The target was an RNA polymerase sigma-70 factor, from the family of bacterial proteins that direct the polymerase to promoters. The binding site was mostly helical, a largely hydrophobic surface with several charged side chains.

Target sequence: MAKTDEDFLIALSAGNTQAFDFLFLKYQPMLLYFIDGFIKDTEQSRDICQDIFIKIWQNREDCGKIMSFKSYLYQMARHAIFNYVEHQMVNNKFIGHELTKPIETGNTEEQLFANQLQEMIDLLVSKMPEQRQRVYRMSREQGLKNSEIAAELAISKRTVENHITAALAEIRKLTKLMIILFT

Starting minibinder, 72 residues: DLEDFLSDEQLKFANFAVIAVAFFGPDKVDLDLFEEFIDDDLDEEEKKEKQKKFKKLFKKRLKKFKKKLKNQ

Here is the predicted structure of the unmutated complex.
Amino acid sequence: MAKTDEDFLIALSAGNTQAFDFLFLKYQPMLLYFIDGFIKDTEQSRDICQDIFIKIWQNREDCGKIMSFKSYLYQMARHAIFNYVEHQMVNNKFIGHELTKPIETGNTEEQLFANQLQEMIDLLVSKMPEQRQRVYRMSREQGLKNSEIAAELAISKRTVENHITAALAEIRKLTKLMIILFT
Amino acid sequence: DLEDFLSDEQLKFANFAVIAVAFFGPDKVDLDLFEEFIDDDLDEEEKKEKQKKFKKLFKKRLKKFKKKLKNQ
Repeated sequence: MAKTDEDFLIALSAGNTQAFDFLFLKYQPMLLYFIDGFIKDTEQSRDICQDIFIKIWQNREDCGKIMSFKSYLYQMARHAIFNYVEHQMVNNKFIGHELTKPIETGNTEEQLFANQLQEMIDLLVSKMPEQRQRVYRMSREQGLKNSEIAAELAISKRTVENHITAALAEIRKLTKLMIILFT
Repeated sequence: DLEDFLSDEQLKFANFAVIAVAFFGPDKVDLDLFEEFIDDDLDEEEKKEKQKKFKKLFKKRLKKFKKKLKNQ
């Protein structure tokens, strides 16, 4: 009989170190890759990822109640990323749940996913080089055409296109990881 | 039906991909990432067929989801 993540979480809650090692080995590479996508400092990202698993071990007695370990890891990573970004920005008033109007649907799971994805896209864009942020927001949030953006920023249309292409490449990678983590 | 040929995990992926496209646009989702949910044991023709069925299901569900949003 194959054991599930939930089976390992129950064993972990009873202090089973082998269950902890299994969950760590299974999920640490994905979690590190996700965190590093935002932090872009491999040593700091490793430290954050390690701190997450230390907290899981420290709070192991509550782990048997976890219904989705992937979702649990995502929430811990999201919190750690936001704390890191906040500490790195002296004048940044970025608070994820206050950045945009919540998306509303008739389904709680759909609504949670859509709102979380919006929050993470906003964060990812905020970490981009300043001019790339401006180009992306003018294009995708304000609906300006590339020629209009080029004129307003006094840069070439080709430079506008390059910024948009680079921003979308990062967003597509984020969206992929979010879909995987919620699946 | 198309849903019979996909696993529960593949169907969940399709649903979240539909949500992402519906609210954020198609340029923020690479549907070829579905390949990561296809069984590696399948040969290349079987993988291509599953990917084709996924894309067909995705388009059908996106249309249905957008209609649902208009009716609310």

All structures and outcomes here were computed, and none was measured. Each mutant was made from, and compared with, the best binder so far, called the parent sequence.

## Mutant 1: positions 23 and 33

With isoleucine in place of Phe23 and aspartate in place of Leu33, the binder ranked higher for predicted binding than the starting sequence. In helix 1, Phe23 had touched target Ile103, Thr105 and Ala114, whereas isoleucine kept only Ile103. In helix 2, Asp33 lay against target Lys176 as leucine had, so a negative charge beside that lysine may have helped. Neither mutation was tested alone, and both were carried forward.

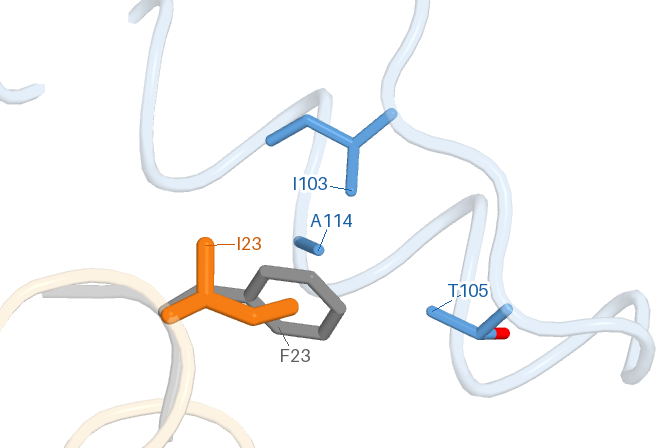
Isoleucine (orange) in place of Phe23 (gray), with target Ile103, Thr105 and Ala114 in blue. Throughout, dashed lines are the polar contacts of just the one model drawn; the description keeps to bonds found in a majority of the models.

## Mutant 2: position 36

Lysine in place of Glu36 was a large setback for predicted binding. The helix 2 glutamate had formed a salt bridge with target Lys176, and the mutant could not be placed reliably on the target. Reversing the charge probably turned an attraction into a repulsion.

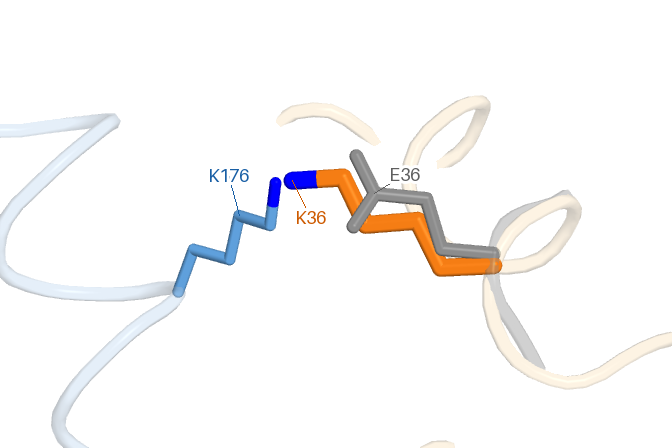
Lysine in place of Glu36, overlaid on the parent's pose, with target Lys176.

## Mutant 3: position 13

Tyrosine in place of Phe13 moved predicted affinity up. Both rings rested on target Ile179 from helix 1, so the contacts did not explain the gain. Tyrosine preserved the aromatic surface while adding a hydroxyl, which might suit a partly exposed position. It joined the parent sequence.

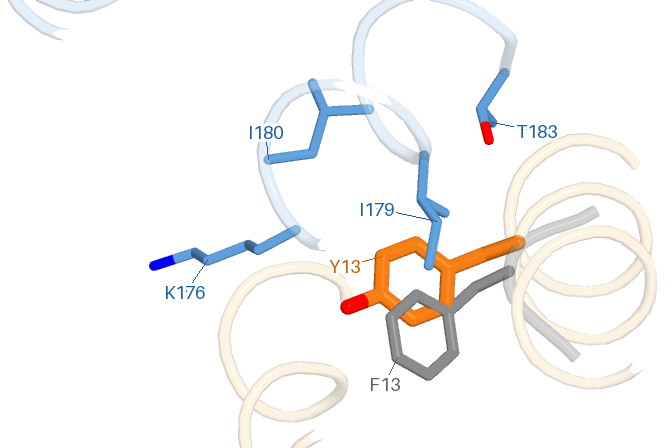
Tyrosine in place of Phe13, with target Lys176, Ile179, Ile180 and Thr183.

## Mutant 4: positions 28 and 68

The mutant with isoleucine in place of Lys28 and glutamine in place of Lys68 was predicted to engage the target less strongly than the parent sequence. From the binder's loop, Lys28 had reached target Tyr136, Leu168 and Ile171, with its backbone hydrogen bonded to Thr175. Isoleucine retained only Ile171. In helix 3, glutamine gave up the salt bridge to target Glu110, so either loss could have mattered.

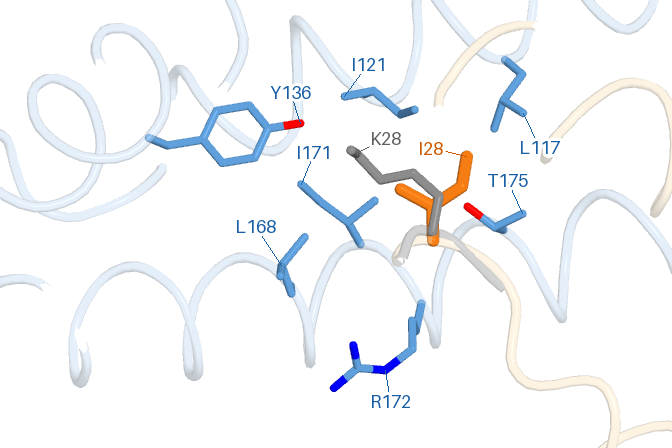
Isoleucine in place of Lys28, with target Tyr136, Leu168, Ile171 and Thr175.

## Mutant 5: positions 17 and 27

Phenylalanine in place of Ala17, together with tyrosine in place of Asp27, ranked far below the parent sequence for predicted binding. Ala17 in helix 1 had only grazed target Ile179. Asp27 in the loop had made a salt bridge to target Arg140, a contact with Leu168 and a backbone hydrogen bond to Arg172. No dependable bound arrangement emerged, perhaps because the charge pair was gone or because the new rings did not fit.

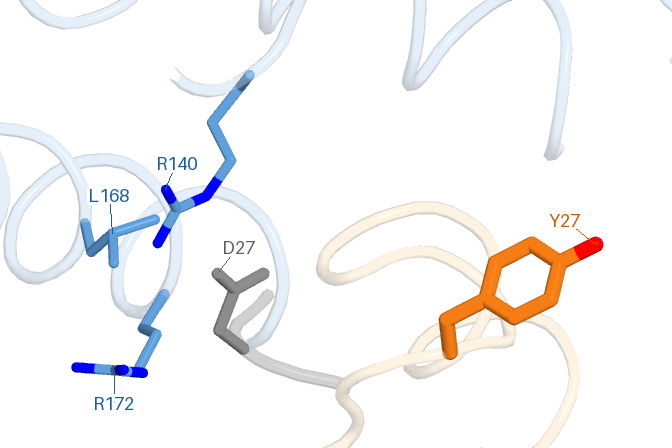
Tyrosine in place of Asp27, overlaid on the parent's pose, with target Arg140, Leu168 and Arg172.

## Mutant 6: position 16

Serine in place of Phe16 was a predicted setback. From helix 1, the ring had spanned target Glu109, Phe113, Ile179 and Phe182, while serine reached only Phe113 and Ile179. A small polar side chain probably left this mostly hydrophobic patch poorly covered.

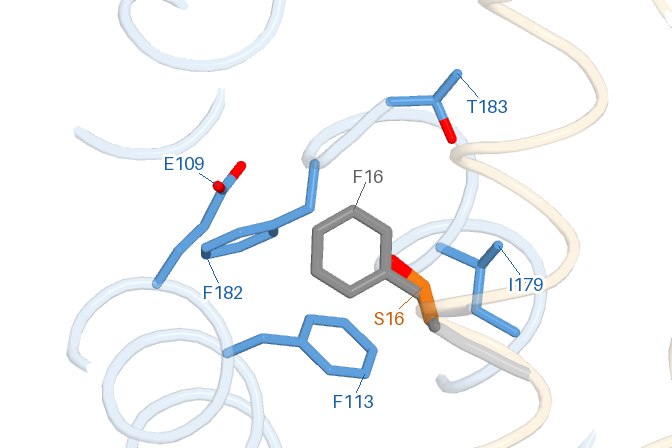
Serine in place of Phe16, with target Glu109, Phe113, Ile179 and Phe182.

## Mutant 7: positions 16 and 23

With leucine in place of Phe16 and tyrosine in place of Ile23, computed affinity rose. Leucine kept target Phe113, Ile179 and Phe182 and exchanged Glu109 for Thr183. Tyr23 lay on target Ala114 instead of Ile103. Elsewhere, binder Tyr13 picked up target Thr183, and binder Phe65 met target Glu110. Leucine seemed to preserve the hydrophobic coverage that serine had lacked, but the gain belonged to the pair, and both entered the parent sequence.

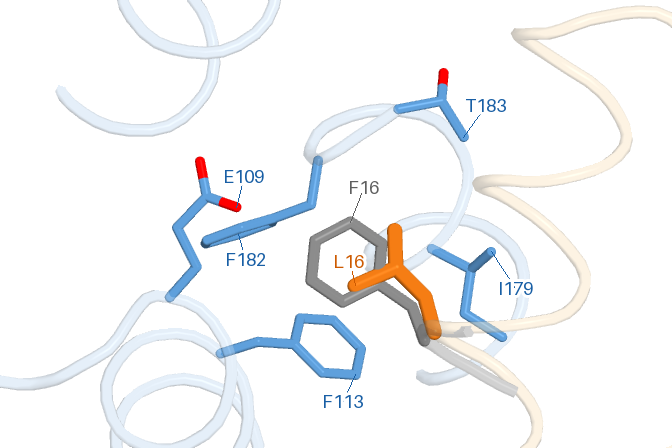
Leucine in place of Phe16, with target Glu109, Phe113, Ile179, Phe182 and Thr183.

## Mutant 8: position 9

With aspartate in place of Glu9, the binder was predicted to engage the target about as strongly as the parent sequence. The helix 1 glutamate had formed a salt bridge with target Lys70, whereas the shorter aspartate merely brushed Lys70 and Thr183. That bridge apparently contributed little. Glu9 stayed.

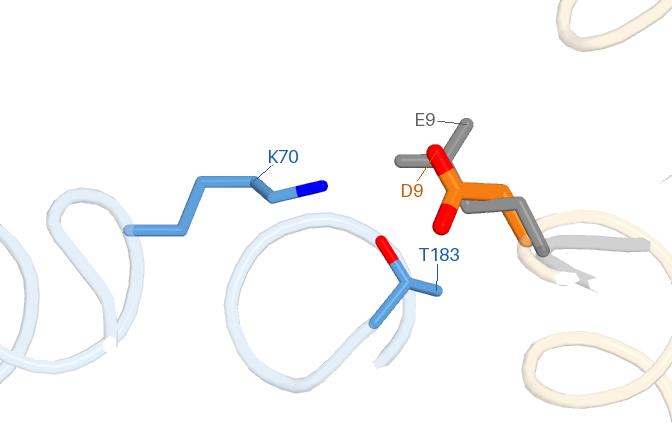
Aspartate in place of Glu9, with target Lys70 and Thr183.

## Mutant 9: positions 13 and 24

Benchmarked against the parent sequence, leucine in place of Tyr13 with valine in place of Phe24 ranked far lower for predicted binding. Phe24 in helix 1 had nestled among target Ala114, Leu117, Gln118 and Ile121, and valine reached only Leu117. Leu13 held target Ile179 but lost Thr183. Underfilling the space around position 24 was a plausible cause, although this mutant did not isolate it.

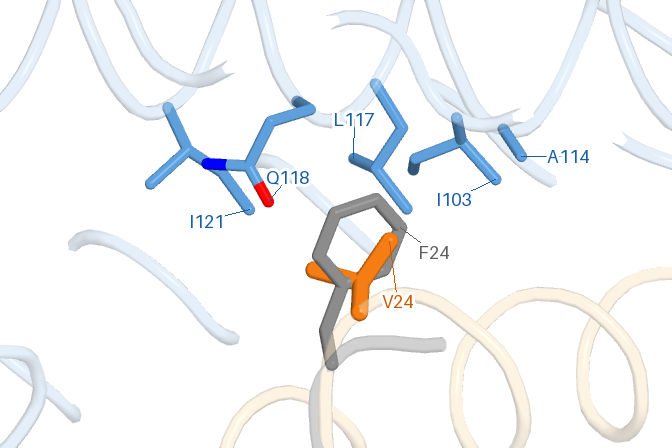
Valine in place of Phe24, with target Ala114, Leu117, Gln118 and Ile121.

## Mutant 10: positions 13 and 33

Methionine in place of Tyr13 plus tryptophan in place of Asp33 amounted to a major predicted setback. Tyr13 had covered target Ile179 and Thr183, and Asp33 had sat against target Lys176. The mutant's placement was too uncertain to read new contacts from. Losing the tyrosine ring, or putting a bulky indole where an acid had faced lysine, could have been responsible.

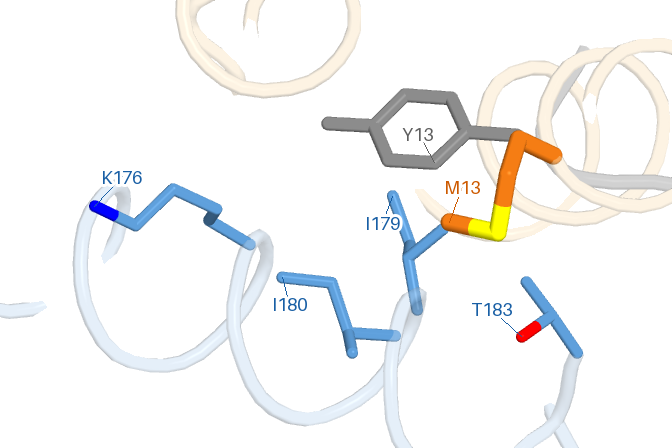
Methionine in place of Tyr13, overlaid on the parent's pose, with target Lys176, Ile179, Ile180 and Thr183.

## Mutant 11: position 16

Tryptophan in place of Leu16 sent predicted affinity down. The indole kept target Phe113, Ile179 and Phe182, traded Thr183 for Glu109 and hydrogen bonded to the backbone of Phe182. However, binder Tyr13 and Phe37 both lost target Thr183. The larger ring may have disturbed neighbouring packing by more than a hydrogen bond could repay.

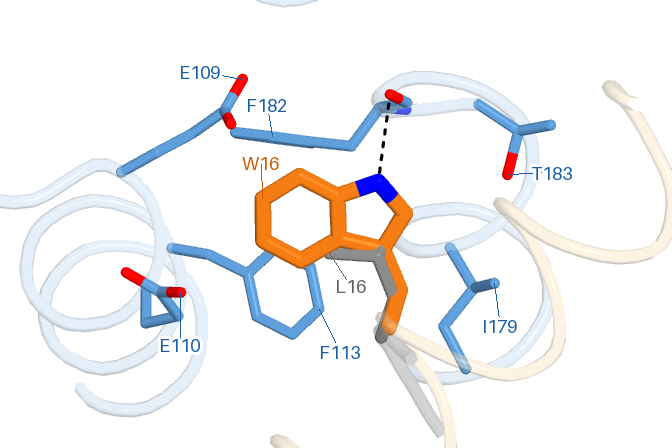
Tryptophan in place of Leu16, with target Glu109, Phe113, Ile179, Phe182 and Thr183.

## Mutant 12: positions 19 and 28

The mutant carrying histidine in place of Ile19 and serine in place of Lys28 was expected to hold the target less strongly than the parent sequence. In helix 1, His19 kept target Glu110 but lost Phe113. Ser28 preserved the backbone hydrogen bond to target Thr175 and none of the lysine's packing. Both mutations removed nonpolar contact, which a new hydrogen bond from binder Tyr23 to target Glu104 apparently did not offset.

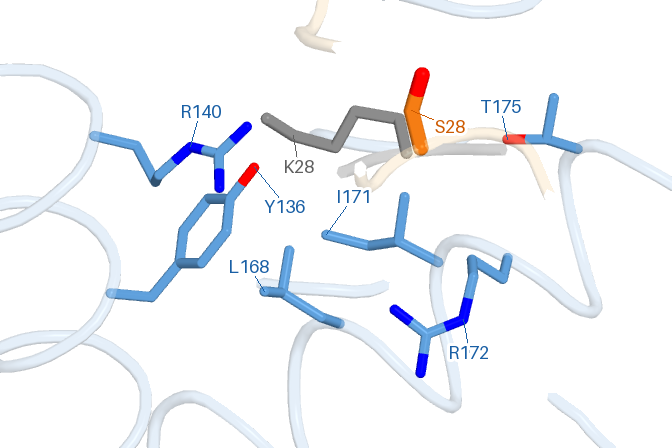
Serine in place of Lys28, with target Tyr136, Leu168, Ile171 and Thr175.

## Mutant 13: position 28

Valine in place of Lys28 ranked below the parent sequence for predicted binding. It kept target Ile171 and the backbone hydrogen bond to Thr175, but lost Tyr136 and Leu168. Lysine had sat near target Arg140, so removing a like charge might have looked attractive. This single mutation suggested that the reach of lysine's long hydrocarbon stem was worth more than any repulsion cost.

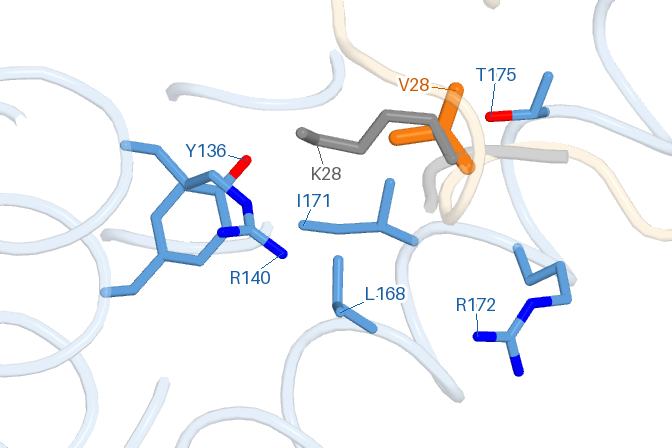
Valine in place of Lys28, with target Tyr136, Arg140, Leu168, Ile171 and Thr175.

## Mutant 14: positions 13 and 37

Methionine in place of Tyr13 with histidine in place of Phe37 was a setback for modelled binding. Methionine retained target Ile179 and Thr183 and added Ile180. In helix 2, His37 kept target Ile180 but lost Thr183, which binder Leu16 also stopped touching. A flexible chain and a smaller, more polar ring probably covered this end of the target less well, though their effects could not be separated.

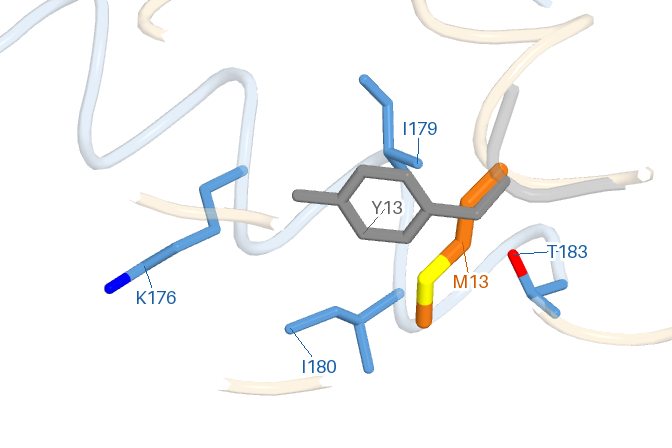
Methionine in place of Tyr13, with target Lys176, Ile179, Ile180 and Thr183.

## Mutant 15: positions 23 and 24

With lysine in place of Tyr23 and tyrosine in place of Phe24, predicted affinity fell sharply. Lys23 still touched target Ala114. Tyr24 kept target Leu117, Gln118 and Ile121, and hydrogen bonded to the backbone of Ala114 instead of packing against it. Binder Phe65 and Lys68 both let go of target Glu110. The cost of burying a hydroxyl, the new charge and the loosening of helix 3 were all possible causes.

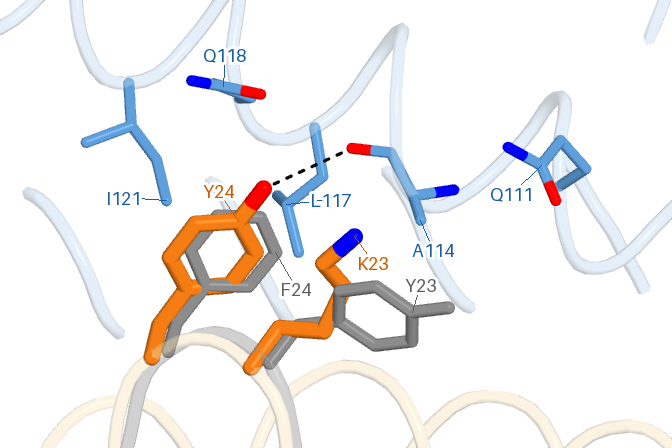
Tyrosine in place of Phe24 and lysine in place of Tyr23, with target Gln111, Ala114, Leu117, Gln118 and Ile121.

## Mutant 16: positions 36 and 68

Given glutamine in place of Glu36 and histidine in place of Lys68, the binder was predicted to engage the target far less strongly than the parent sequence. Their respective salt bridges to target Lys176 and Glu110 disappeared. Gln36 only skimmed target Lys176 and Ile180, and His68 found no stable partner. Alongside mutant 2, this suggested a need for negative charge at position 36, although the histidine may have shared the blame.

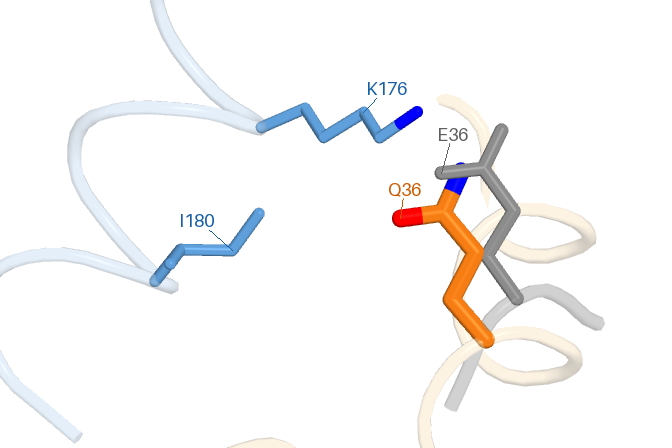
Glutamine in place of Glu36, with target Lys176 and Ile180.

## Mutant 17: positions 12 and 28

Leucine in place of Lys12 combined with alanine in place of Lys28 ranked far lower than the parent sequence for computed binding. In helix 1, position 12 touched target Thr183 either way. Ala28 kept only the backbone hydrogen bond to target Thr175, and binder Tyr13 and Leu16 lost target Thr183. The result fitted a need for length at position 28, without ruling out a cost from Leu12.

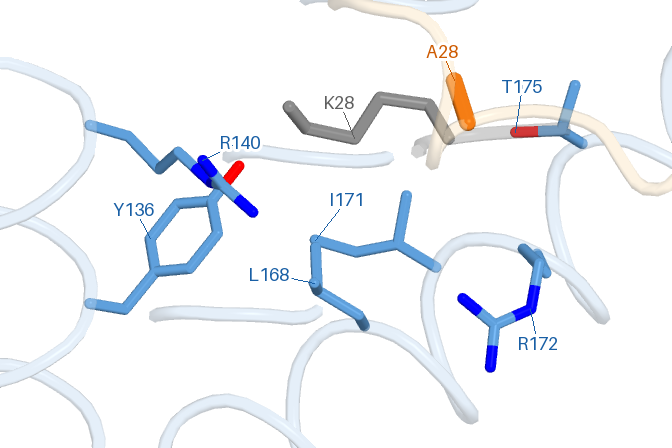
Alanine in place of Lys28, with target Tyr136, Leu168, Ile171 and Thr175.

## Mutant 18: positions 24 and 28

Tyrosine in place of Phe24 with valine in place of Lys28 was a large predicted setback. Tyr24 lost target Ala114, and Val28 touched only target Ile171, without the backbone hydrogen bond to Thr175. Valine alone had cost less in the same parent sequence, which suggested that the hydroxyl at position 24 added a penalty.

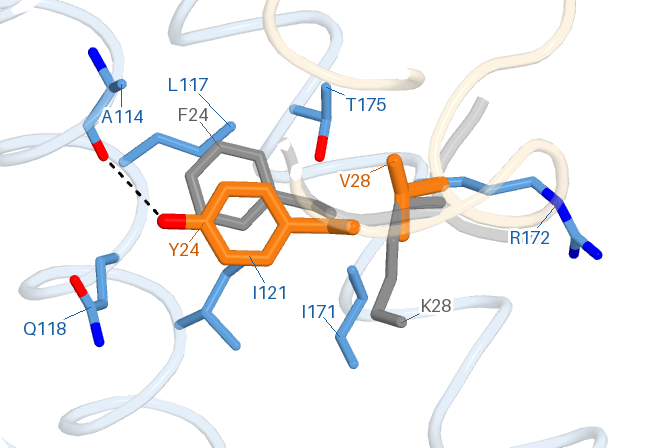
Tyrosine in place of Phe24 and valine in place of Lys28, with target Ala114, Leu117, Ile121, Ile171 and Thr175.

## What the predictions favored

The best design was mutant 7, which ranked far above the start for predicted binding and had a confidently modelled interface. It carried tyrosine in place of Phe13, leucine in place of Phe16, tyrosine in place of Phe23 and aspartate in place of Leu33.

Final sequence: DLEDFLSDEQLKYANLAVIAVAYFGPDKVDLDDFEEFIDDDLDEEEKKEKQKKFKKLFKKRLKKFKKKLKNQ

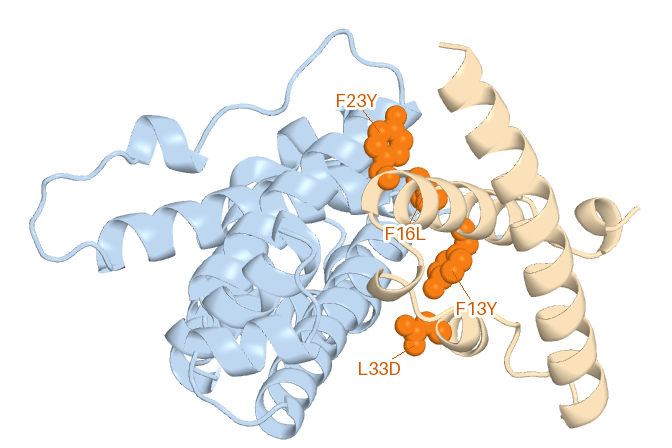
The whole final complex, with the target pale blue, the binder pale orange and the side chains that differ from the start as orange spheres.

The predictions favored a hydrophobic face on binder helix 1, sized to fit. That meant tyrosine at 13 against target Ile179 and Thr183, leucine at 16 among target Phe113, Ile179 and Phe182, and phenylalanine at 24 against target Ala114, Leu117, Gln118 and Ile121. Binder Ile19, Tyr23 and Phe37 extended the packing, though the evidence for them came only from paired mutations.

Around that face, the predictions favored a long lysine at binder position 28, reaching target Tyr136, Leu168 and Ile171, and an acid at 36 facing target Lys176. Paired mutations gave less direct support for acids at 27 and 33, by target Arg140 and Lys176, and for lysine at 68, by target Glu110. Position 9 accepted either acid.

The changes to avoid, by these predictions, were serine or tryptophan at 16, a smaller side chain or an added hydroxyl at 24, a shorter side chain at 28, and loss or reversal of the negative charge at 36.